Target, a polyketide cyclase from Actinomycetes: MLSAERTVTINRPLHEVFAFVADKENDPRWRPGVAEIERVSGEGAGAKYRQVMKGPGGRPIPADFEITNYDPGKRLAFRATAGPVRPEGGFDFVEEGGATRVTFKLDAELKGMKKLMAPMVGKSMRNEVESLDRLKQILETG

Starting design, a 79-residue minibinder: MSYEYTEEDLELIRDFDKKMAMYRDKADEVRRNPDSVDEETKRRVRRARRRLRRIFRRVLPRIIDPELLELFFALFGPD

This is the structural model for those sequences.
């Protein structure tokens, strides 16, 4: 099991931070690896998204996902349903004196021969959770 | 999985992946902090990139499993 995690504090009210992150079609604004994203069905838990990630050389990589937990102001979780790696992950939100502490965590299990690629998969996952730094920047400057 | 790999192939793939991850960490550091990194370090990163491209060309033909190849191309680009 590979894991990556990052925590940031964003100087914005919790409801604003949650609403922004929960609107997953905002993701290209703060996740630089997202090429396309679209909600295709459902709302809240069970909502399904089509996502295309940018691979090396601009190669499109399918990375569809489903929301598995939707608890306003507390937690947003998801599971990948397409792609060469199928991580699970989520965001936890805690109010801190008018600001918001956000933790973004990803977990992935590599099966069979894909385990040979664990170093680079781990690097990619660390890059993903580090995108919280961009989220902080965007929300604090708007 | 019906695809078989020699131990030599497995060692080459594992070594390449590990070295690429280390290289990408260093290359990302250089990109984020160009003024804090001296010219010798930048040269070492460029040399590592060239070396890894040569190794990439040796690794790619060894990856015969389509699912592994899909992951490989999601992580690495061709030269």
């Amino acid at each position: 099991m590979l894991s990556a995690e990052r925590t940031v504090t964003i100087n914005r009210p919790l409801h604003e931070v949650f609403a922004f992150v929960a609107d997953k079609e905002n993701d290209p604004r703060w996740r630089p690896g997202v090429a396309e994203i679209e909600r295709v069905s459902g709302e809240g838990a069970g909502a399904k998204y089509r996502q295309v990630m940018k691979g090396p050389g601009g190669r499109p990589i399918p990375a569809d996902f489903e929301i598995t937990n939707y608890d306003p102001g507390k937690r947003l979780a998801f599971r990948a349903t397409a792609g060469p790696v199928r991580p699970e992950g989520g965001f936890d939100f805690v109010e801190e004196g008018g600001a918001t502490r956000v933790t973004f965590k990803l977990d992935a299990e590599l099966k069979g021969m894909k385990k040979l690629m664990a170093p680079m998969v781990g690097k990619s996952m660390r890059n993903e959770v580090e995108s919280l730094d961009r989220l902080k920047q965007i929300l604090e400057t708007g | 999985m019906s695809y078989e790999y020699t131990e030599e192939d497995l060692e080459l793939i594992r070594d390449f992946d590990k070295k690429m991850a280390m290289y990408r960490d260093k290359a990302d550091e250089v990109r984020r902090n160009p003024d804090s990194v001296d010219e010798e370090t930048k040269r070492r990163v460029r040399r590592a990139r060239r070396r890894l491209r040569r190794i990439f060309r040796r690794v790619l033909p060894r990856i015969i499993d389509p699912e592994l190849l899909e992951l490989f191309f999601a992580l690495f680009g061709p030269d």

The site centred on a helical, largely hydrophobic stretch of the target comprising M113, L116, M117, P119, M120 and V121. Binder helix 1 ran along it and reached the target's basic K123 and R126. Binder helix 3 shared the hydrophobic patch and also met the target's K114, P84, V85, R59 and I61.

All structures and outcomes described here were computed rather than measured.

## Round 1: R14→Y and D28→Y

Benchmarked against the starting design, the variant with R14→Y and D28→Y ranked far lower for predicted binding. In binder helix 1, R14 had rested against target L116, and D28 had formed a salt bridge with target K123. The variant could not be placed reliably, leaving its contacts unknown. Losing the charge pair plausibly hurt, but the effects of the two changes could not be separated, and neither was kept.

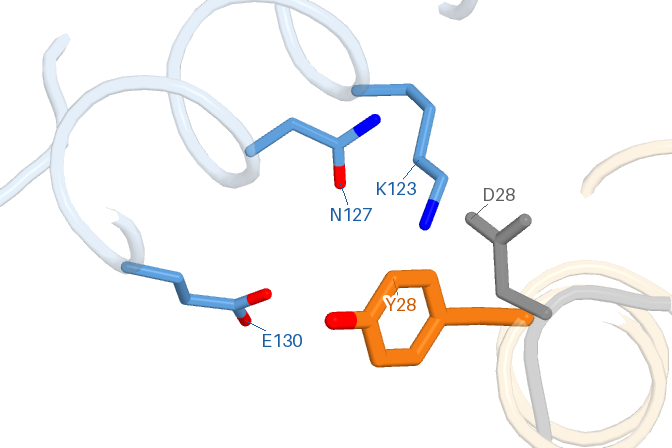
D28→Y laid onto the earlier pose near target K123, N127 and E130, with the old side chain gray, the new one orange and target residues blue. In every panel, a dashed line is a polar contact in that particular model; the discussion ignores those that don't recur across predictions.

## Round 2: F72→I

According to the prediction, F72→I made the binder far worse at holding the target, and it was dropped. The ring of F72, in helix 3, had lain against target M117, and with isoleucine no dependable binding arrangement emerged. Aromatic rings pair well with methionine, and a smaller, branched side chain probably could not reproduce that fit.

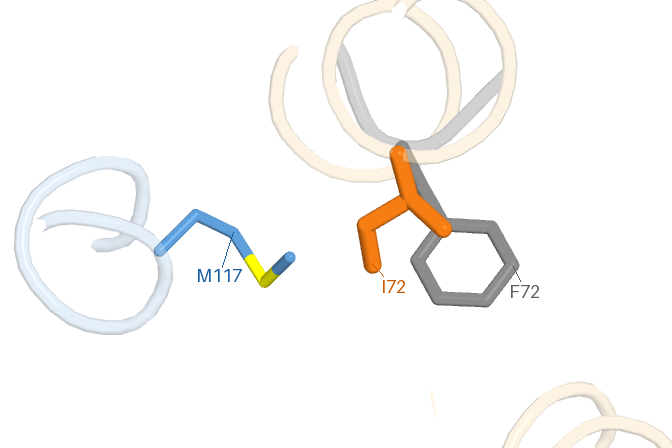
F72→I beside target M117.

## Round 3: R24→K and V45→L

The binder bearing R24→K and V45→L was predicted to stick to the target better than the starting design. In helix 1, R24 had contacted target M120 and K123, while K24 retained only M120 in this model. Position 45, in helix 2, made no consistent target contact before or after. The contacts did not explain the gain or assign it to either change. Both were carried forward, making this variant the working design.

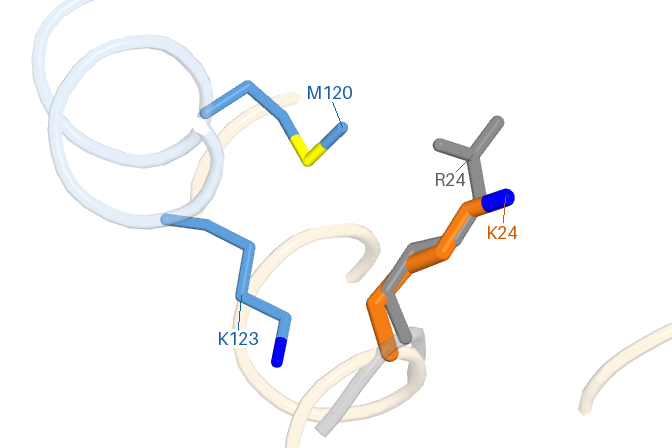
R24→K beside target M120 and K123.

## Round 4: E70→R and L75→I

With E70→R and L75→I, the modelled interface bound far worse, and both changes were discarded. In helix 3, E70 had leaned on target P84, and L75 had nestled among target M117, M120 and V121. The variant's placement was uncertain. Isoleucine branches closer to the backbone than leucine and may have fitted that patch poorly, though the charge reversal at position 70 could also have been responsible.

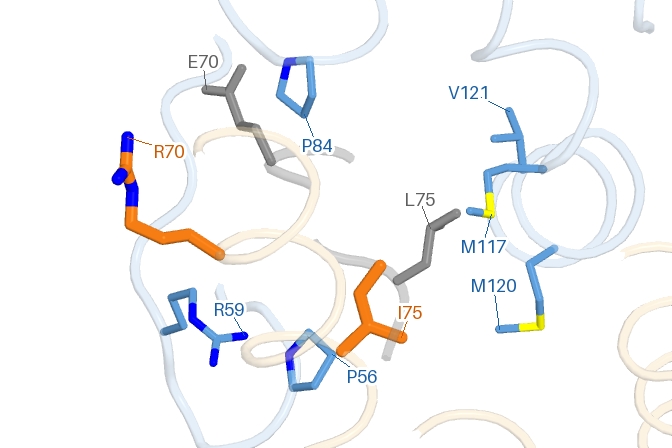
L75→I and E70→R laid onto the earlier pose, with target P56, R59, P84, M117, M120 and V121.

## Round 5: G77→V

Judged against the working design, G77→V greatly diminished predicted binding and was not kept. G77, in the loop after helix 3, had only grazed target P56, and the valine variant had no trustworthy pose. Glycine allows backbone angles and close approaches that other residues resist, and this loop may have needed either.

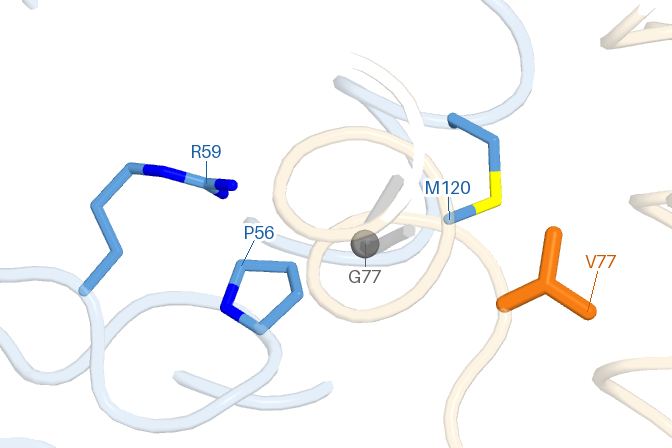
G77→V laid onto the earlier pose, with target P56, R59 and M120.

## Round 6: E67→I

The E67→I variant ranked far below the working design for predicted binding and was set aside. E67, in helix 3, had made only marginal contact with target K114, and the variant could not be positioned with confidence. So slight a contact did not explain the loss, although the glutamate may have offered longer-range attraction to the lysine or stabilised the start of its own helix.

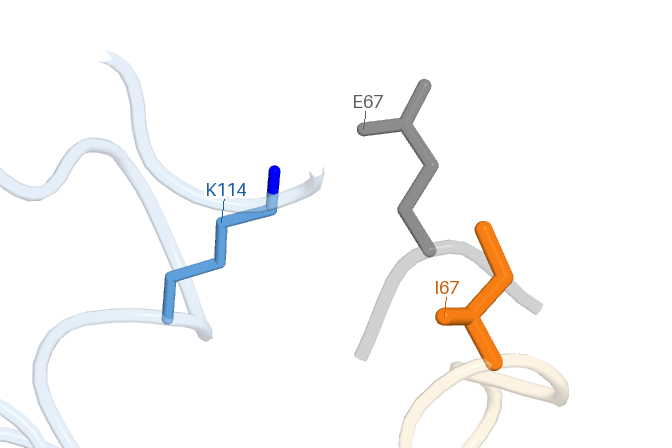
E67→I laid onto the earlier pose near target K114.

## Round 7: L10→K

In the prediction, L10→K made the binder better at holding the target. L10, in helix 1, had contacted target L116, and K10 kept that contact while also reaching target M113. Lysine's long hydrocarbon stem probably covered more of the patch's edge while leaving its charge in water. K10 joined the working design.

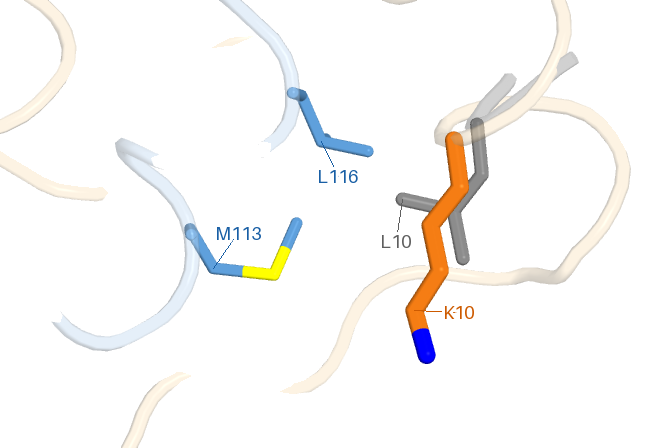
L10→K beside target M113 and L116.

## Round 8: G77→Y

The binder bearing G77→Y was expected to stick far worse than the working design, so glycine stayed. Tyrosine merely brushed target P56, as glycine had, and the contacts offered no explanation. Taken with the valine result, this suggested that the loop depended on glycine's small size or backbone freedom.

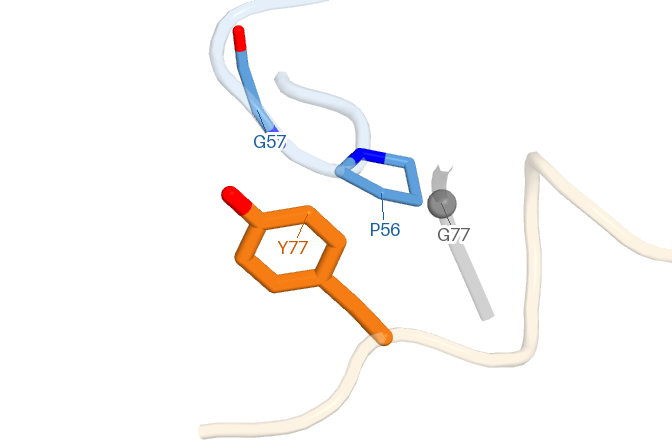
G77→Y near target P56 and G57, with the old binder laid onto the new pose.

## Round 9: D28→Q and F72→L

For the variant with D28→Q and F72→L, computed binding was far worse, and neither change was retained. The changes removed the charge that had paired with target K123 and the ring that had met target M117. No reliable pose showed what replaced those contacts. The result echoed round 2, but could not be attributed to position 72 alone.

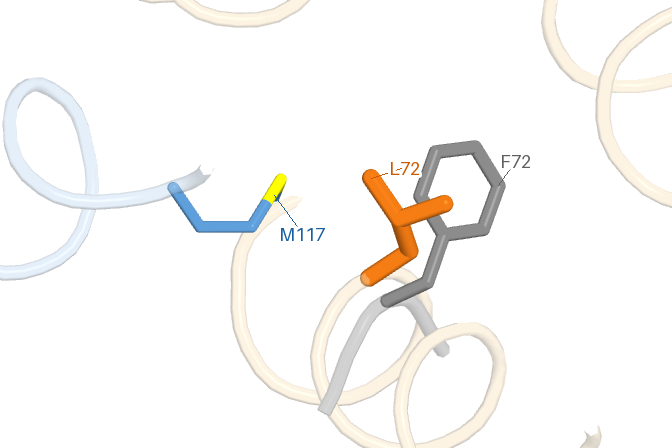
F72→L beside target M117.

## Round 10: F73→M

Relative to the working design, F73→M conferred essentially no change in predicted binding. F73, in helix 3, had lain against target R59, whereas methionine only skimmed target P56 and R59. Binder L75 also lost contact with target V121. The ring's contact with arginine therefore seemed dispensable, but with nothing gained, F73 remained.

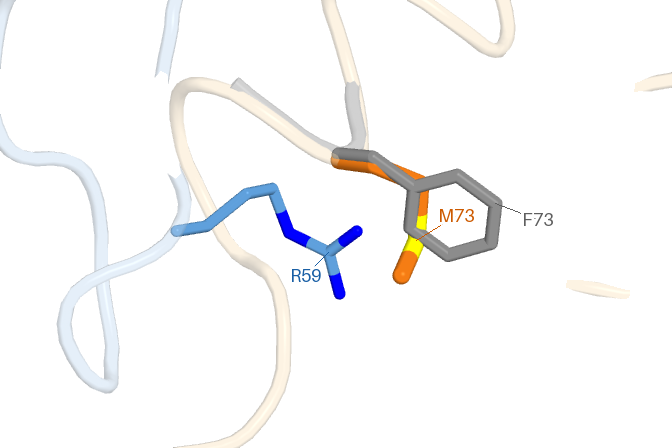
F73→M beside target R59.

## Round 11: F76→I

Benchmarked against the working design, the F76→I variant ranked about equally for predicted binding. Both side chains met target M120 from the end of helix 3, although binder L75 lost touch with target M117 in the variant. Unlike position 72, this position appeared to accept a hydrophobic side chain without a ring. The working design kept F76.

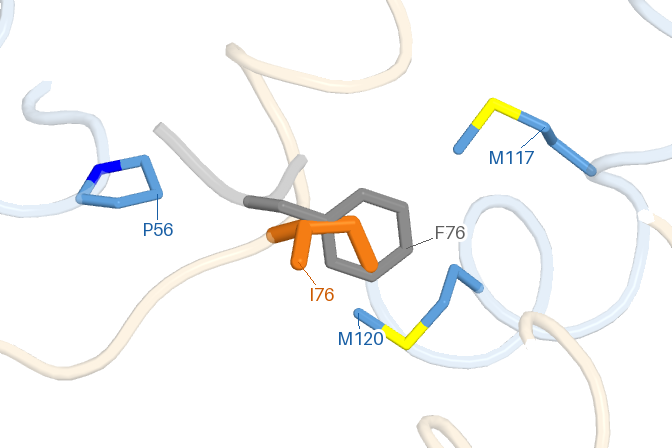
F76→I with target P56, M117 and M120.

## Round 12: R32→H

According to the prediction, R32→H left the binder about as good at holding the target as before. Neither residue, late in helix 1, engaged the target consistently, which probably explained the indifference. R32 stayed.

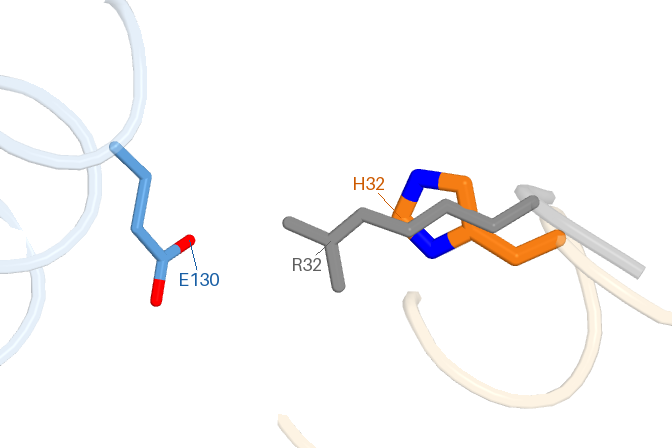
R32→H with target E130.

## Round 13: D25→Q and L75→V

The binder carrying D25→Q and L75→V was predicted to stick far worse than the working design, and it was rejected. In helix 1, Q25 still touched target K123 but lacked the salt bridges D25 had made to K123 and R126. The shorter V75 kept target M120 while losing M117 and V121. Binder K24 also lost the contact it had with target K123 in the working design, and binder R32 came close to that lysine's like charge. Poorer charge pairing and looser packing may both have contributed.

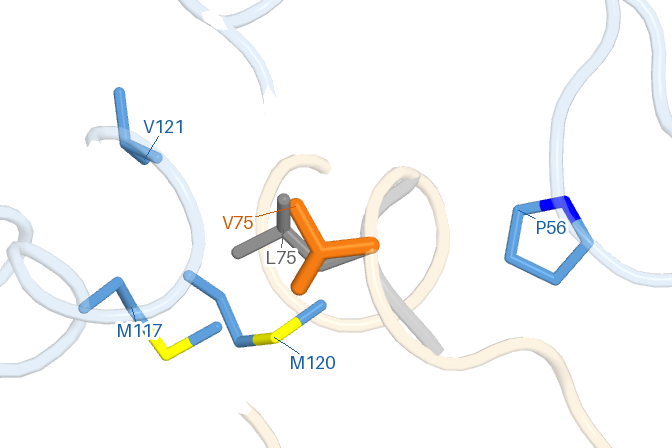
L75→V with target P56, M117, M120 and V121.

## Round 14: I55→Q

With I55→Q, the modelled interface bound better, and the change entered the working design. Position 55, in helix 2, had no persistent target contact with either side chain, so the contacts did not account for the gain. An indirect effect on the binder's fold was possible.

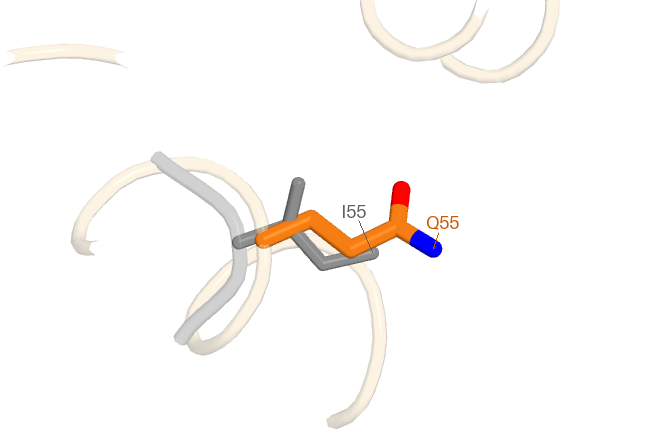
I55→Q, with no target residue close enough to be drawn.

## Round 15: E70→R and L75→S

Judged against the working design, E70→R with L75→S sharply diminished predicted binding, and both were dropped. R70 kept only a glancing contact with target P84, and S75 retained target M120 but not M117 or V121. Binder L68 also lost target K114 and M117. Small, polar serine probably left the hydrophobic patch poorly covered, although E70→R, shared with round 4, remained another possible cause.

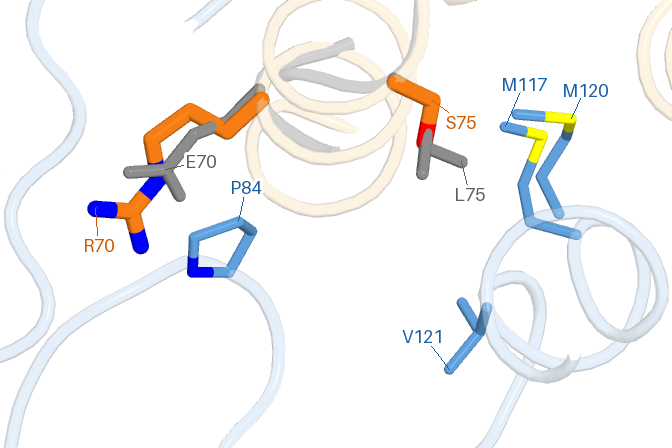
L75→S and E70→R with target P84, M117, M120 and V121.

## Round 16: D28→L

The D28→L variant ranked lower than the working design for predicted binding, so D28 was retained. Leucine gave up the salt bridge to target K123 and found no lasting contact in its place, while binder D25 lost its bridge to target R126. This single change supported a role for the negative charge, which the variants in rounds 1 and 9 had also lacked.

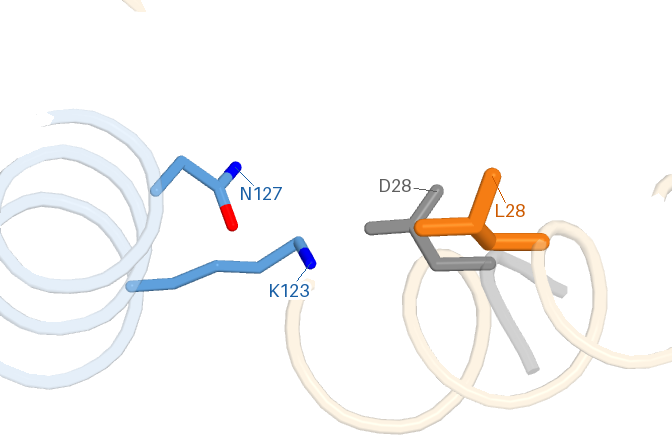
D28→L near target K123 and N127.

## Round 17: A21→V

In the prediction, A21→V made the binder neither clearly better nor worse at holding the target. Like alanine, valine sat against target P119 and M120 from helix 1. Binder I13 gained contact with target M117, but binder M20 lost target M120, binder L71 lost target V85, and binder D25 lost its salt bridge to target R126. The interface seemed to absorb the extra bulk by shifting, with no net benefit, and A21 stayed.

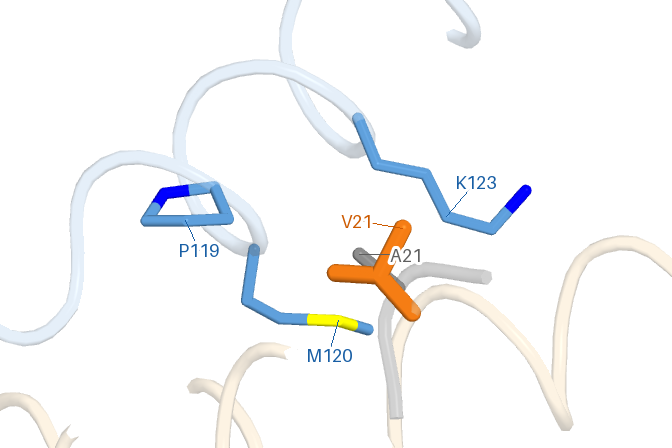
A21→V with target P119, M120 and K123.

## The resulting design

The best design carried L10→K, R24→K, V45→L and I55→Q. It ranked far above the starting design for predicted binding, and its interface was modelled with confidence.

Final sequence: MSYEYTEEDKELIRDFDKKMAMYKDKADEVRRNPDSVDEETKRRLRRARRRLRRQFRRVLPRIIDPELLELFFALFGPD

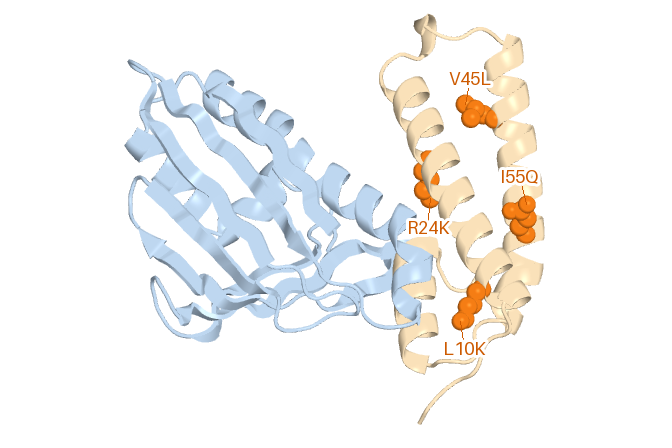
The final complex, with the target pale blue, the binder pale orange and side chains that differ from the start shown as orange spheres.

## What the target wanted from a binder

The predictions favored hydrophobic cover from binder helix 3, where L68, L71, F72, L75 and F76 lay over target M113, M117, M120 and V121. The clearest single-change evidence here was for the aromatic F72 against target M117. Leucine was the safest choice at binder position 75, since every replacement fared far worse, though always alongside another change. Methionine at 73 and isoleucine at 76 were tolerated without benefit.

Along binder helix 1, the predictions favored lysine at 10 against target M113 and L116, and acidic residues at 25 and 28 facing the basic patch of target K123 and R126, with only D28 tested alone. Alanine or valine served at 21. Binder D17 hydrogen-bonded to the backbone of target M120 but was never varied. Binder Q55, and K24 together with L45, were favored for reasons the contacts did not reveal.

The predictions argued against putting bulky residues at binder G77, making E67 hydrophobic, removing the acids opposite the target's basic patch, or trimming the side chains at 72 and 75 that covered target M117.